Nanobody designs against a Prolixibacteraceae plasmid stabilization protein

A phenylalanine on a strand near the N-terminus is the landmark of this site on the target, a plasmid stabilization protein from Prolixibacteraceae (the sequence may cover just one domain). Beside it lie helices that mix aliphatic side chains with lysines and glutamates. All structures and binding outcomes here are computed, and none has been checked by experiment.

Target: MKLEFRNSFLKDVKKVKQATIKSLIKTIIEACEQADTISDIPHCEPLQSRGKFFKIKHGQYRFGVYIDKGAVEFLKFGTRQNFYNDFPPF

Starting nanobody (VHH): QVQLQESGGGLVQPGGSLRLSCSASGSSIKYGNVGWYRQALGKQRELVANITTGGDTEYIDSVKGRFTISRDNAKNMVYLQMNSLKPEDTAVYFCNAMTITLSGPDILQDYWGQGTQVTVSS

The two are predicted to dock like this:
Amino acid sequence: MKLEFRNSFLKDVKKVKQATIKSLIKTIIEACEQADTISDIPHCEPLQSRGKFFKIKHGQYRFGVYIDKGAVEFLKFGTRQNFYNDFPPF
Amino acid sequence: QVQLQESGGGLVQPGGSLRLSCSASGSSIKYGNVGWYRQALGKQRELVANITTGGDTEYIDSVKGRFTISRDNAKNMVYLQMNSLKPEDTAVYFCNAMTITLSGPDILQDYWGQGTQVTVSS
């Protein structure tokens, strides 16, 4: 799918220092780029309140994404503990 | 390994127009958010305009309605159209790209151009 990155996501990624976490983020971004449909994205689940907002889970980490018209927009990255404070953004 | 080069600066009379260009070489900036910054003599560098990967734009109040940021990902270019220029727009203008990279050890890289001078005077 096409990829888009919101400034909020870039800000979250900028804080990441550990190489293993950087590698995880790259793996998830690559999976979204290579995916043809949402079902091709591992552990991608819709958020209960809205149909086009999704979360991608890996261990304690969460990615907030908006998926529409063959594009994945990355909105948020965080831990399970911090992620749900600010996502979804409504 | 993105290199940014600004062009299109120069001397212009008040009310005139300039189009700044930011050319990226080395790698694509299609996954990058690009901003134009300016630094007037004796002042701190300030954001002027920003464009996201999705095409969303943001401007500071003093340039709204006069400046337009745009991008052409196929040409690896970002532009700043500056209309109705005023003496207070005189500054060095810098292009900045903050981009995701999937190769190498880092995931986010922050690149700056060398700047182009814009002078608005009679």

Numbering runs sequentially along each chain and follows no antibody scheme. In the starting model, the nanobody's CDR1 and CDR2 meet the target around F5 and N7, while CDR3 lies across the helices from target L10 to E30. Each mutant is built on, and compared with, the best design so far, called the template. Swaps are always in the nanobody.

Mutant 1. D56R in CDR2, with I107L and D110E in CDR3, is predicted to improve binding. D56 has no steady partner, whereas R56 forms a salt bridge with target E73 and lies against target R6 despite their like charge. The longer E110 turns a glancing contact with target K14 into a salt bridge, and L107 keeps the isoleucine's packing on target V13, K22, I25 and K26. Elsewhere, binder N33, N50 and T53 gain hydrogen bonds to the target's F5 backbone, N7 and E4 respectively, while binder Y31 loses its contacts. The new charge pairs are a plausible source of the gain, though the swaps are not separated here. This mutant becomes the template.

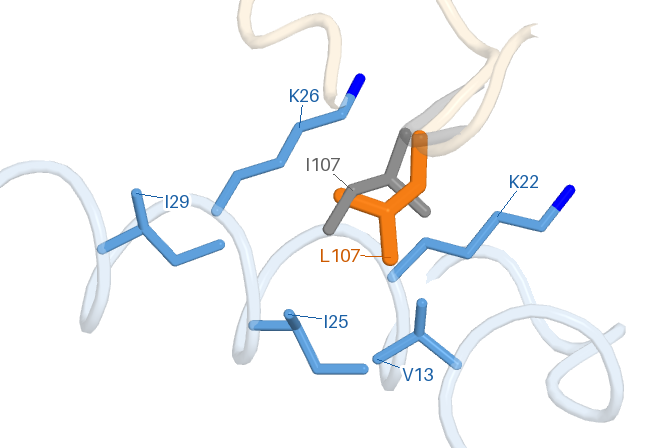
I107L beside target V13, K22, I25, K26 and I29, with the old side chain gray, the new one orange and target residues blue. Throughout, dashed lines are the polar contacts of just the one model drawn; the text counts only contacts that most of the models share.

Mutant 2. With I100E, L102Y and G104V in CDR3, the nanobody is expected to be a much weaker binder. In the template, I100 rests on target F5 and L10, L102 rests on target K26 and I29, and the G104 backbone hydrogen-bonds to target K26. The mutant cannot be placed reliably, so its contacts are unknown. A carboxylate on a hydrophobic patch is a likely cost, as is extra bulk in the loop.

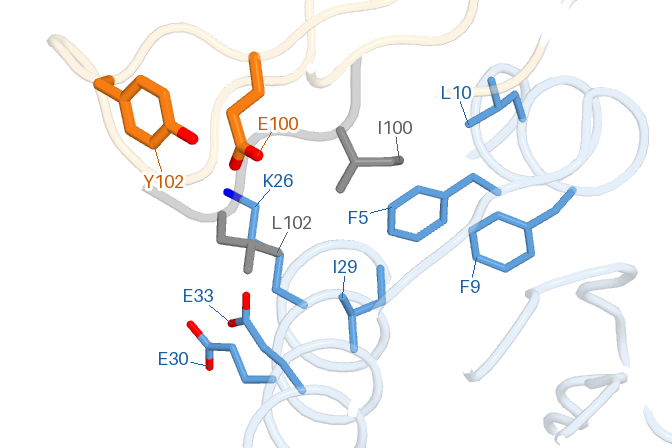
L102Y and I100E laid onto the template's pose, near target F5, L10, K26 and I29.

Mutant 3. M98Y, S103Y and G104Y are together computed to be strongly unfavorable. These CDR3 swaps replace a methionine packed on target L10, a serine that grazes target K26, and the glycine whose backbone bonds to that lysine. No dependable binding geometry emerges. The rings may crowd the loop, or position 104 may need glycine's backbone freedom.

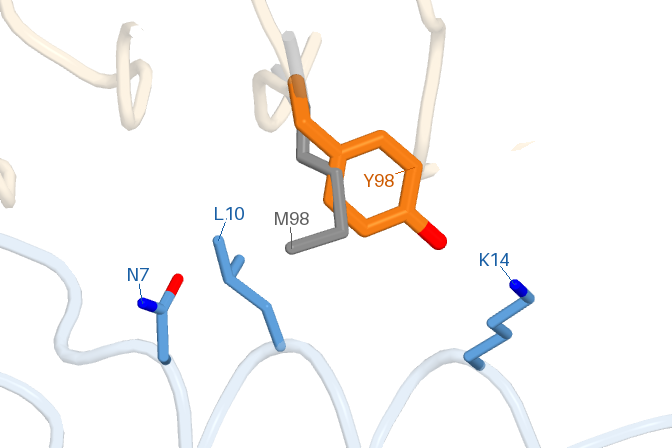
M98Y with target N7, L10 and K14.

Mutant 4. Pairing N33D in CDR1 with E58D in CDR2 is predicted to impair binding severely. N33 hydrogen-bonds to the target's F5 backbone and N7 and packs on target L10, but D33 only brushes N7. Aspartate has asparagine's shape without its side-chain hydrogen-bond donor, which may explain this. The shorter D58 gives up the salt bridge to target R6. Binder N50, T53 and G54 also lose hydrogen bonds, although Y31 regains target F5.

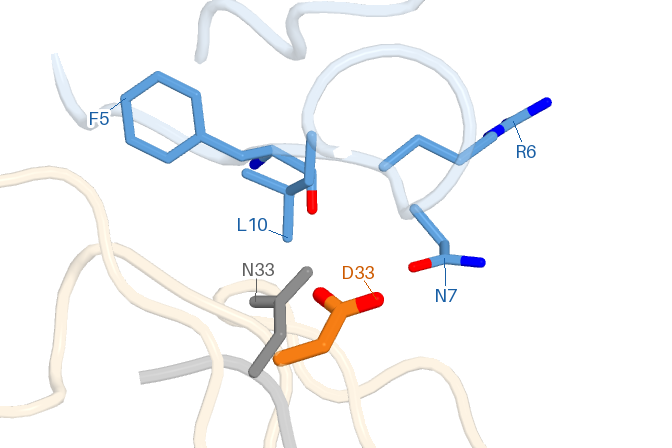
N33D among target F5, R6, N7 and L10.

Mutant 5. N50R in CDR2 plus I100Y in CDR3 is expected to make a far weaker binder. The template's N50 packs against target N7 and hydrogen-bonds to it, and I100 covers target F5 and L10. The mutant's placement is too uncertain to read contacts from. Both replacements are considerably larger, so a poor fit at either site is plausible.

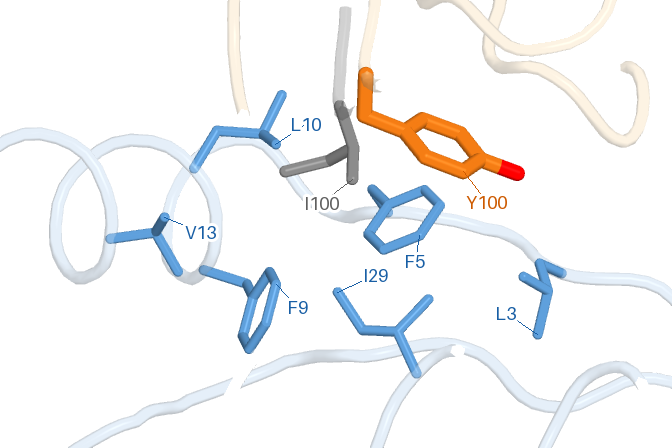
I100Y with target L3, F5, F9, L10, V13 and I29.

Mutant 6. R56L combined with L107K is computed to be highly unfavorable, and the complex has no well-defined arrangement. Leucine cannot make R56's salt bridge to target E73. Lysine at 107 brings a positive charge to a spot formed by target V13 and I25 and flanked by target K22 and K26, where burial and repulsion could both work against it.

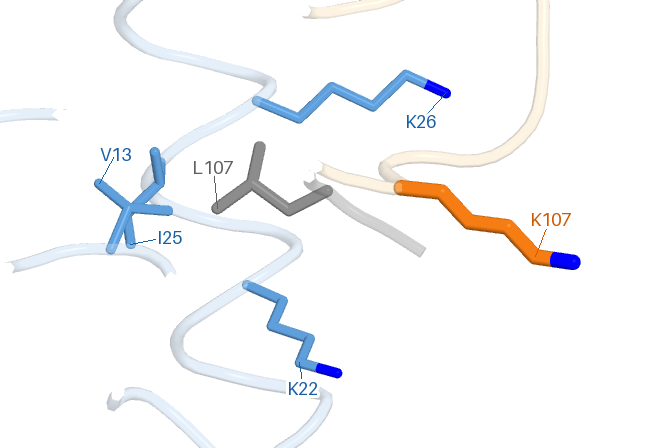
L107K with target V13, K22, I25 and K26.

Mutant 7. R56K alone leaves predicted binding about the same. Lysine keeps the salt bridge to target E73 but no longer packs on target R6, and binder T53 loses its hydrogen bond to target E4. This suggests that a positive charge reaching E73 matters more than the shape of arginine. The template keeps R56.

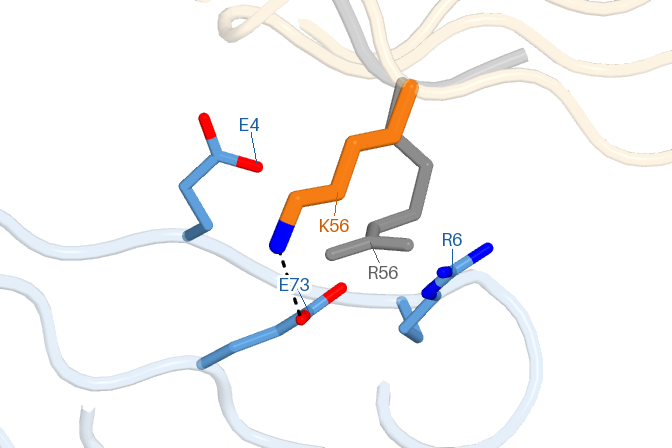
R56K near target E4, R6 and E73.

Mutant 8. R56K together with E110S is predicted to impair binding. K56 again pairs with target E73, this time close to the like charge of target R6, and the bond from binder T53 to target E4 again goes. S110 makes no lasting contact where glutamate has a salt bridge to target K14. Since R56K alone is neutral, the decline points to E110S and probably to that lost charge pair.

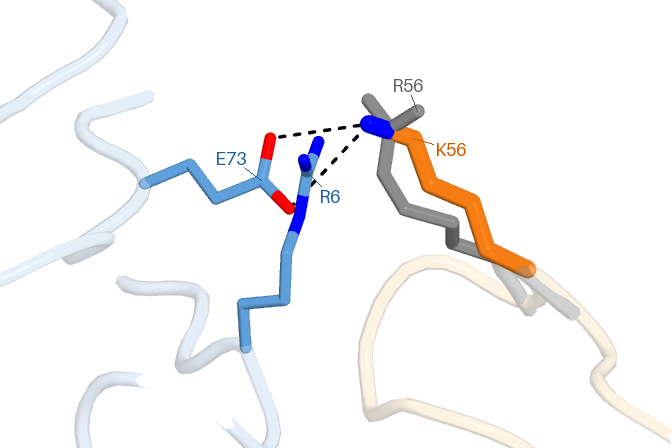
R56K with target R6 and E73.

Mutant 9. The double swap N33F and N50F is expected to give a much weaker binder. F33 packs on target N7 and L10 but cannot reproduce the asparagine's hydrogen bonds to N7 and the target's F5 backbone. F50 loses touch with the target, and binder T53 lets go of target E4. Hydrophobic contact seems a poor substitute for hydrogen bonding in this polar corner.

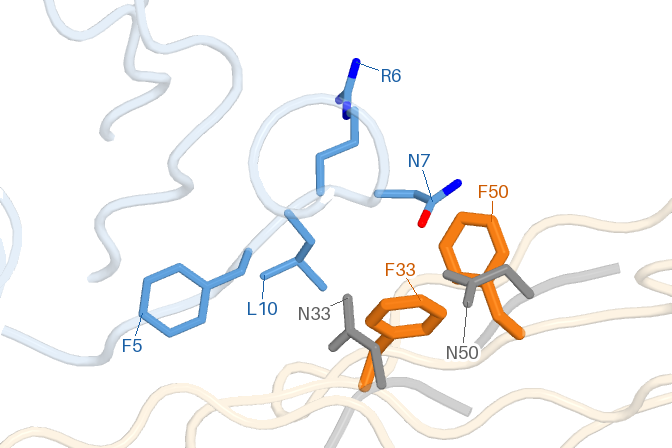
N33F and N50F with target F5, R6, N7 and L10.

Mutant 10. R56Y, I100L and L102I are computed to be unfavorable as a set. Y56 still lies on target R6 but has no charge to pair with target E73. L100 adds target F9 to its contacts with F5 and L10, while I102 keeps target I29 and trades K26 for E30. The backbone of binder D106 loses its hydrogen bond to target K26. The extra packing apparently does not repay the lost polar contacts.

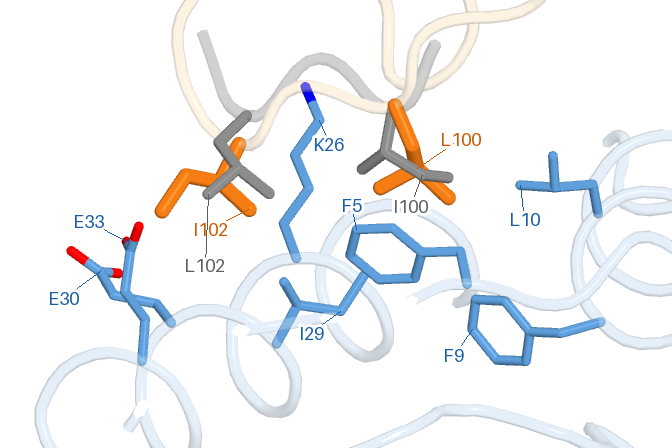
I100L and L102I with target F5, F9, L10, K26, I29 and E30.

Mutant 11. Combining N50R, G54N and M98T is predicted to impair binding. R50 leaves target N7, N54 lacks the glycine's backbone hydrogen bond to target E4, and the shorter T98 hardly reaches target L10. N54 sits at the fringe of target R6 and E73 and may disturb binder R56, whose salt bridge disappears. Binder N33 and T53 lose hydrogen bonds to the strand as well. Renewed packing by binder Y31 and a salt bridge from D106 to target K22 do not appear to compensate.

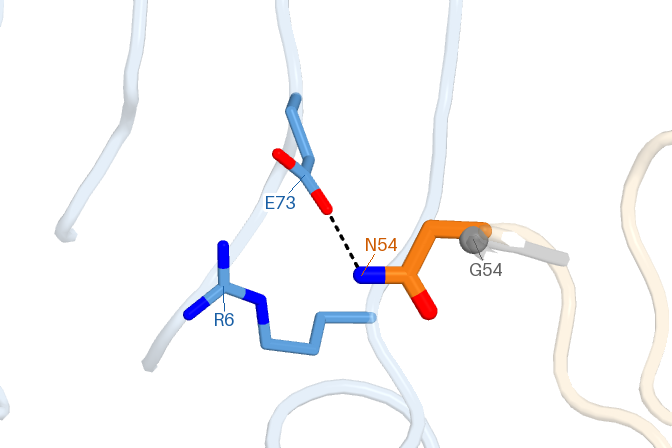
G54N near target R6 and E73, with the old binder laid onto the new pose.

Mutant 12. The nanobody carrying N33G and I100H is expected to be a far weaker binder, and it finds no convincing position on the target. Glycine removes the side chain that bonds to the target's F5 backbone and N7, while histidine brings a polar ring to the hydrophobic surface of target F5 and L10. Either could be responsible.

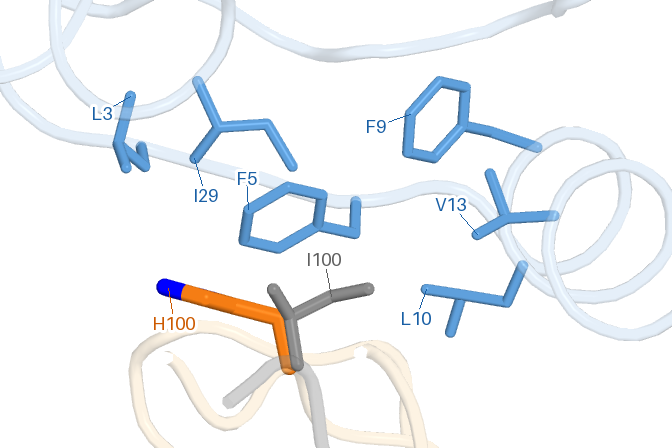
I100H with target L3, F5, F9, L10, V13 and I29.

Mutant 13. P105T, D106N and L107M, consecutive in CDR3, are computed to be unfavorable. T105 loses proline's faint contact with target K22 and K26, and N106 lacks the backbone hydrogen bond to K26. M107 keeps target I25 and K26 but leaves V13 and K22, so the unbranched chain may fill this spot less well. Binder T53 also loses target E4.

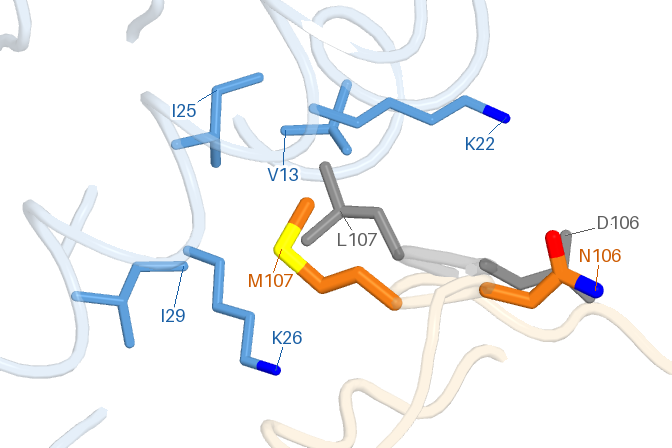
L107M and D106N with target V13, K22, I25, K26 and I29.

Mutant 14. R56Y and E58L in CDR2, with P105D in CDR3, are predicted to impair binding. Y56 retains packing on target R6 but forfeits the salt bridge to target E73, and L58 forfeits the one to R6. Binder T53 and G54 lose their hydrogen bonds to target E4. D105, like the proline, only skims target K22 and K26, so the damage more likely arises in CDR2.

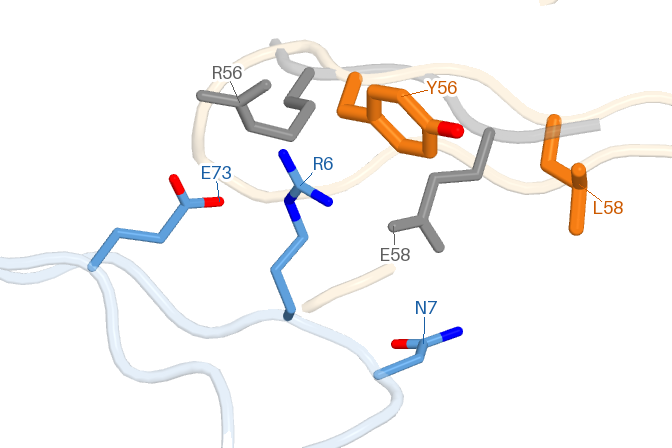
R56Y and E58L with target R6, N7 and E73.

Mutant 15. P105I with D106G is computed to be roughly neutral, and the template stands. Position 105 remains at the edge of the interface, with isoleucine just grazing target K26. G106 preserves the backbone hydrogen bond to that lysine, which needs no side chain and may be why the pair is tolerated.

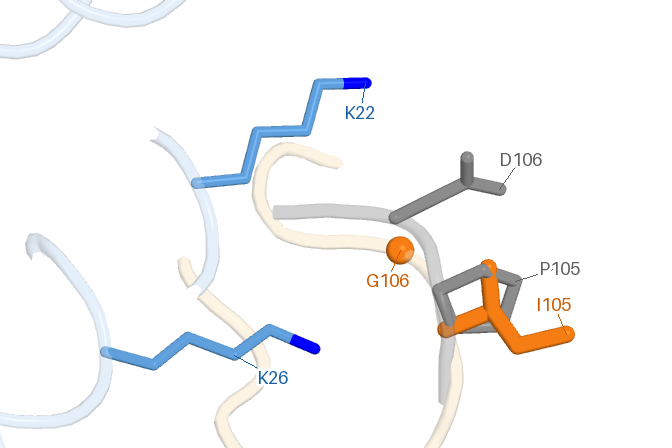
D106G and P105I with target K22 and K26.

Mutant 16. I100L on its own is expected to make a weaker binder. Leucine covers target F5 and L10 just as isoleucine does, but the hydrogen bonds from binder T53 to target E4 and from the D106 backbone to target K26 are gone. The latter also vanishes in mutant 10, which shares this swap. Isoleucine's branch next to the backbone may help hold CDR3 in shape.

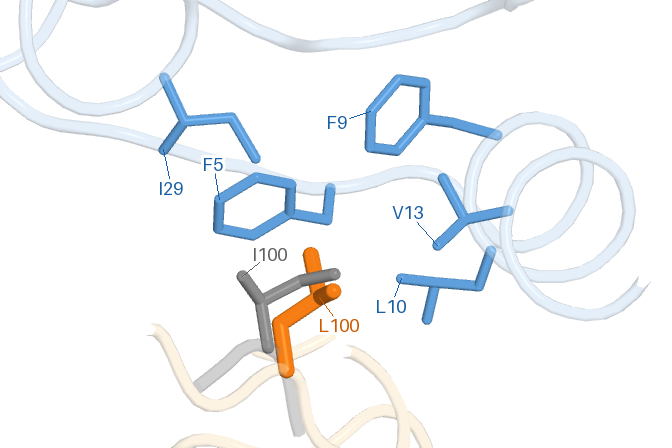
I100L with target F5, F9, L10, V13 and I29.

Mutant 17. Q109L in CDR3 is predicted to improve binding. Neither residue has a steady contact with the target, and binder T53 and G54 both lose hydrogen bonds to target E4, so the contacts do not explain the gain. An effect on the loop's own conformation is possible. L109 is carried into the new template.

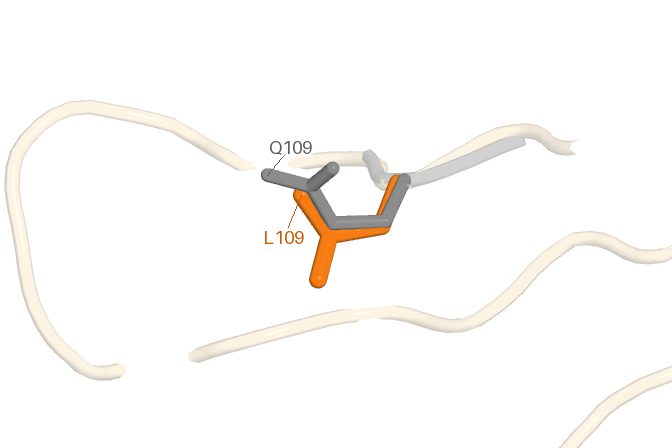
Q109L, with no target residue close enough to be drawn.

Mutant 18. I29L and G32P in CDR1, with P105A in CDR3, make little difference to predicted binding. Binder positions 29 and 32 stay off the target, and A105 is as marginal to target K22 and K26 as proline. Binder K30 gains a salt bridge to target E33, and Y31 packs on target L3 and F5, without a net benefit. The swaps are not kept.

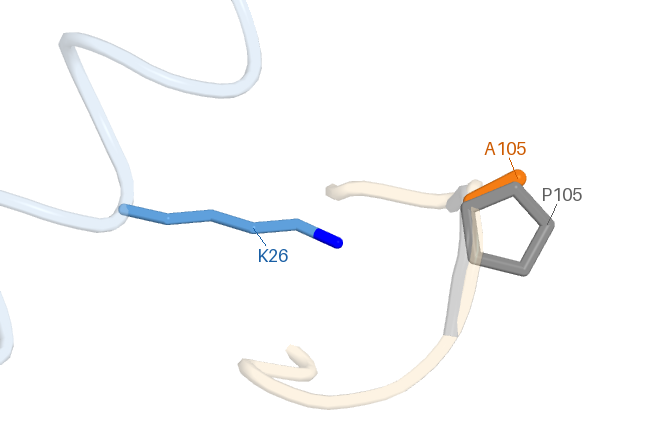
P105A beside target K26.

Mutant 19. With V34M in CDR1 and L107V in CDR3, the nanobody is expected to be a stronger binder. Position 34 has no steady target contact before or after, and the smaller V107 retains packing on target V13, K22, I25 and K26. Binder K30 pairs with target E33, and Y31 settles on target L3 and F5. Those contacts also appear in the neutral mutant 18, so they do not fully explain the gain, and neither swap can be credited alone. Both are kept.

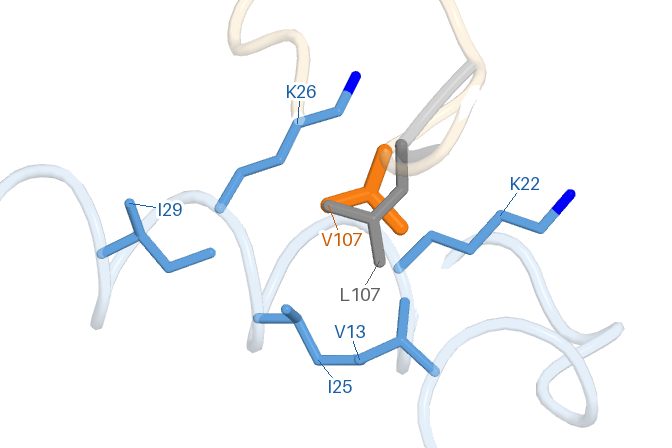
L107V with target V13, K22, I25, K26 and I29.

Mutant 19 is the best design overall, differing from the start by V34M, D56R, I107V, Q109L and D110E. It is predicted to be a much stronger binder than the starting nanobody, and its interface is modelled with confidence.

Final nanobody: QVQLQESGGGLVQPGGSLRLSCSASGSSIKYGNMGWYRQALGKQRELVANITTGGRTEYIDSVKGRFTISRDNAKNMVYLQMNSLKPEDTAVYFCNAMTITLSGPDVLLEYWGQGTQVTVSS

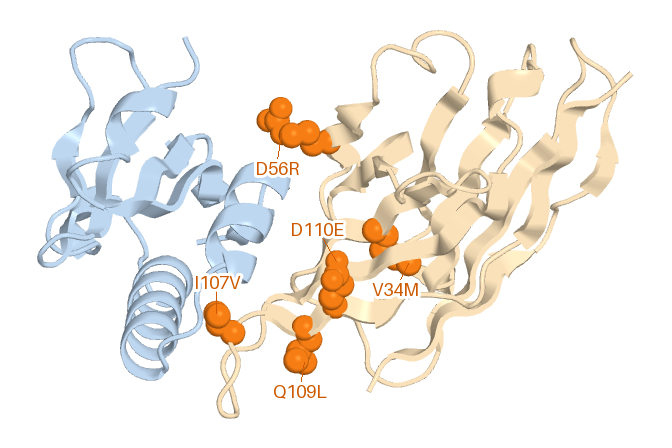
The final complex, with the target pale blue, the binder pale orange and the side chains that differ from the start as orange spheres.

The predictions favor a binder that covers the target's hydrophobic patches with aliphatic CDR3 side chains. Position 100, over target F5 and L10, prefers isoleucine even to leucine. Position 107, against target V13 and I25, suits a branched residue such as valine, leucine or isoleucine. Binder M98, L102 and L108 complete this surface, and the backbone at 104 and 106 hydrogen-bonds to target K26.

Around that core, the models favor asparagines at binder 33 and 50, facing the target's F5 backbone and N7, arginine or lysine at 56 for target E73, and glutamate at 110 for target K14. Binder E58 is worth keeping near target R6, and K30 and Y31 engage target E33 in the final model. Binder 105 and the side chain of 106 appear more forgiving, while 34 and 109 deserve attention despite lying off the interface. The changes to avoid, judging mostly from combined swaps, are charged or aromatic residues at 100, lysine at 107, and replacement of the two asparagines or G104, all of which appear only in mutants predicted to be weaker binders.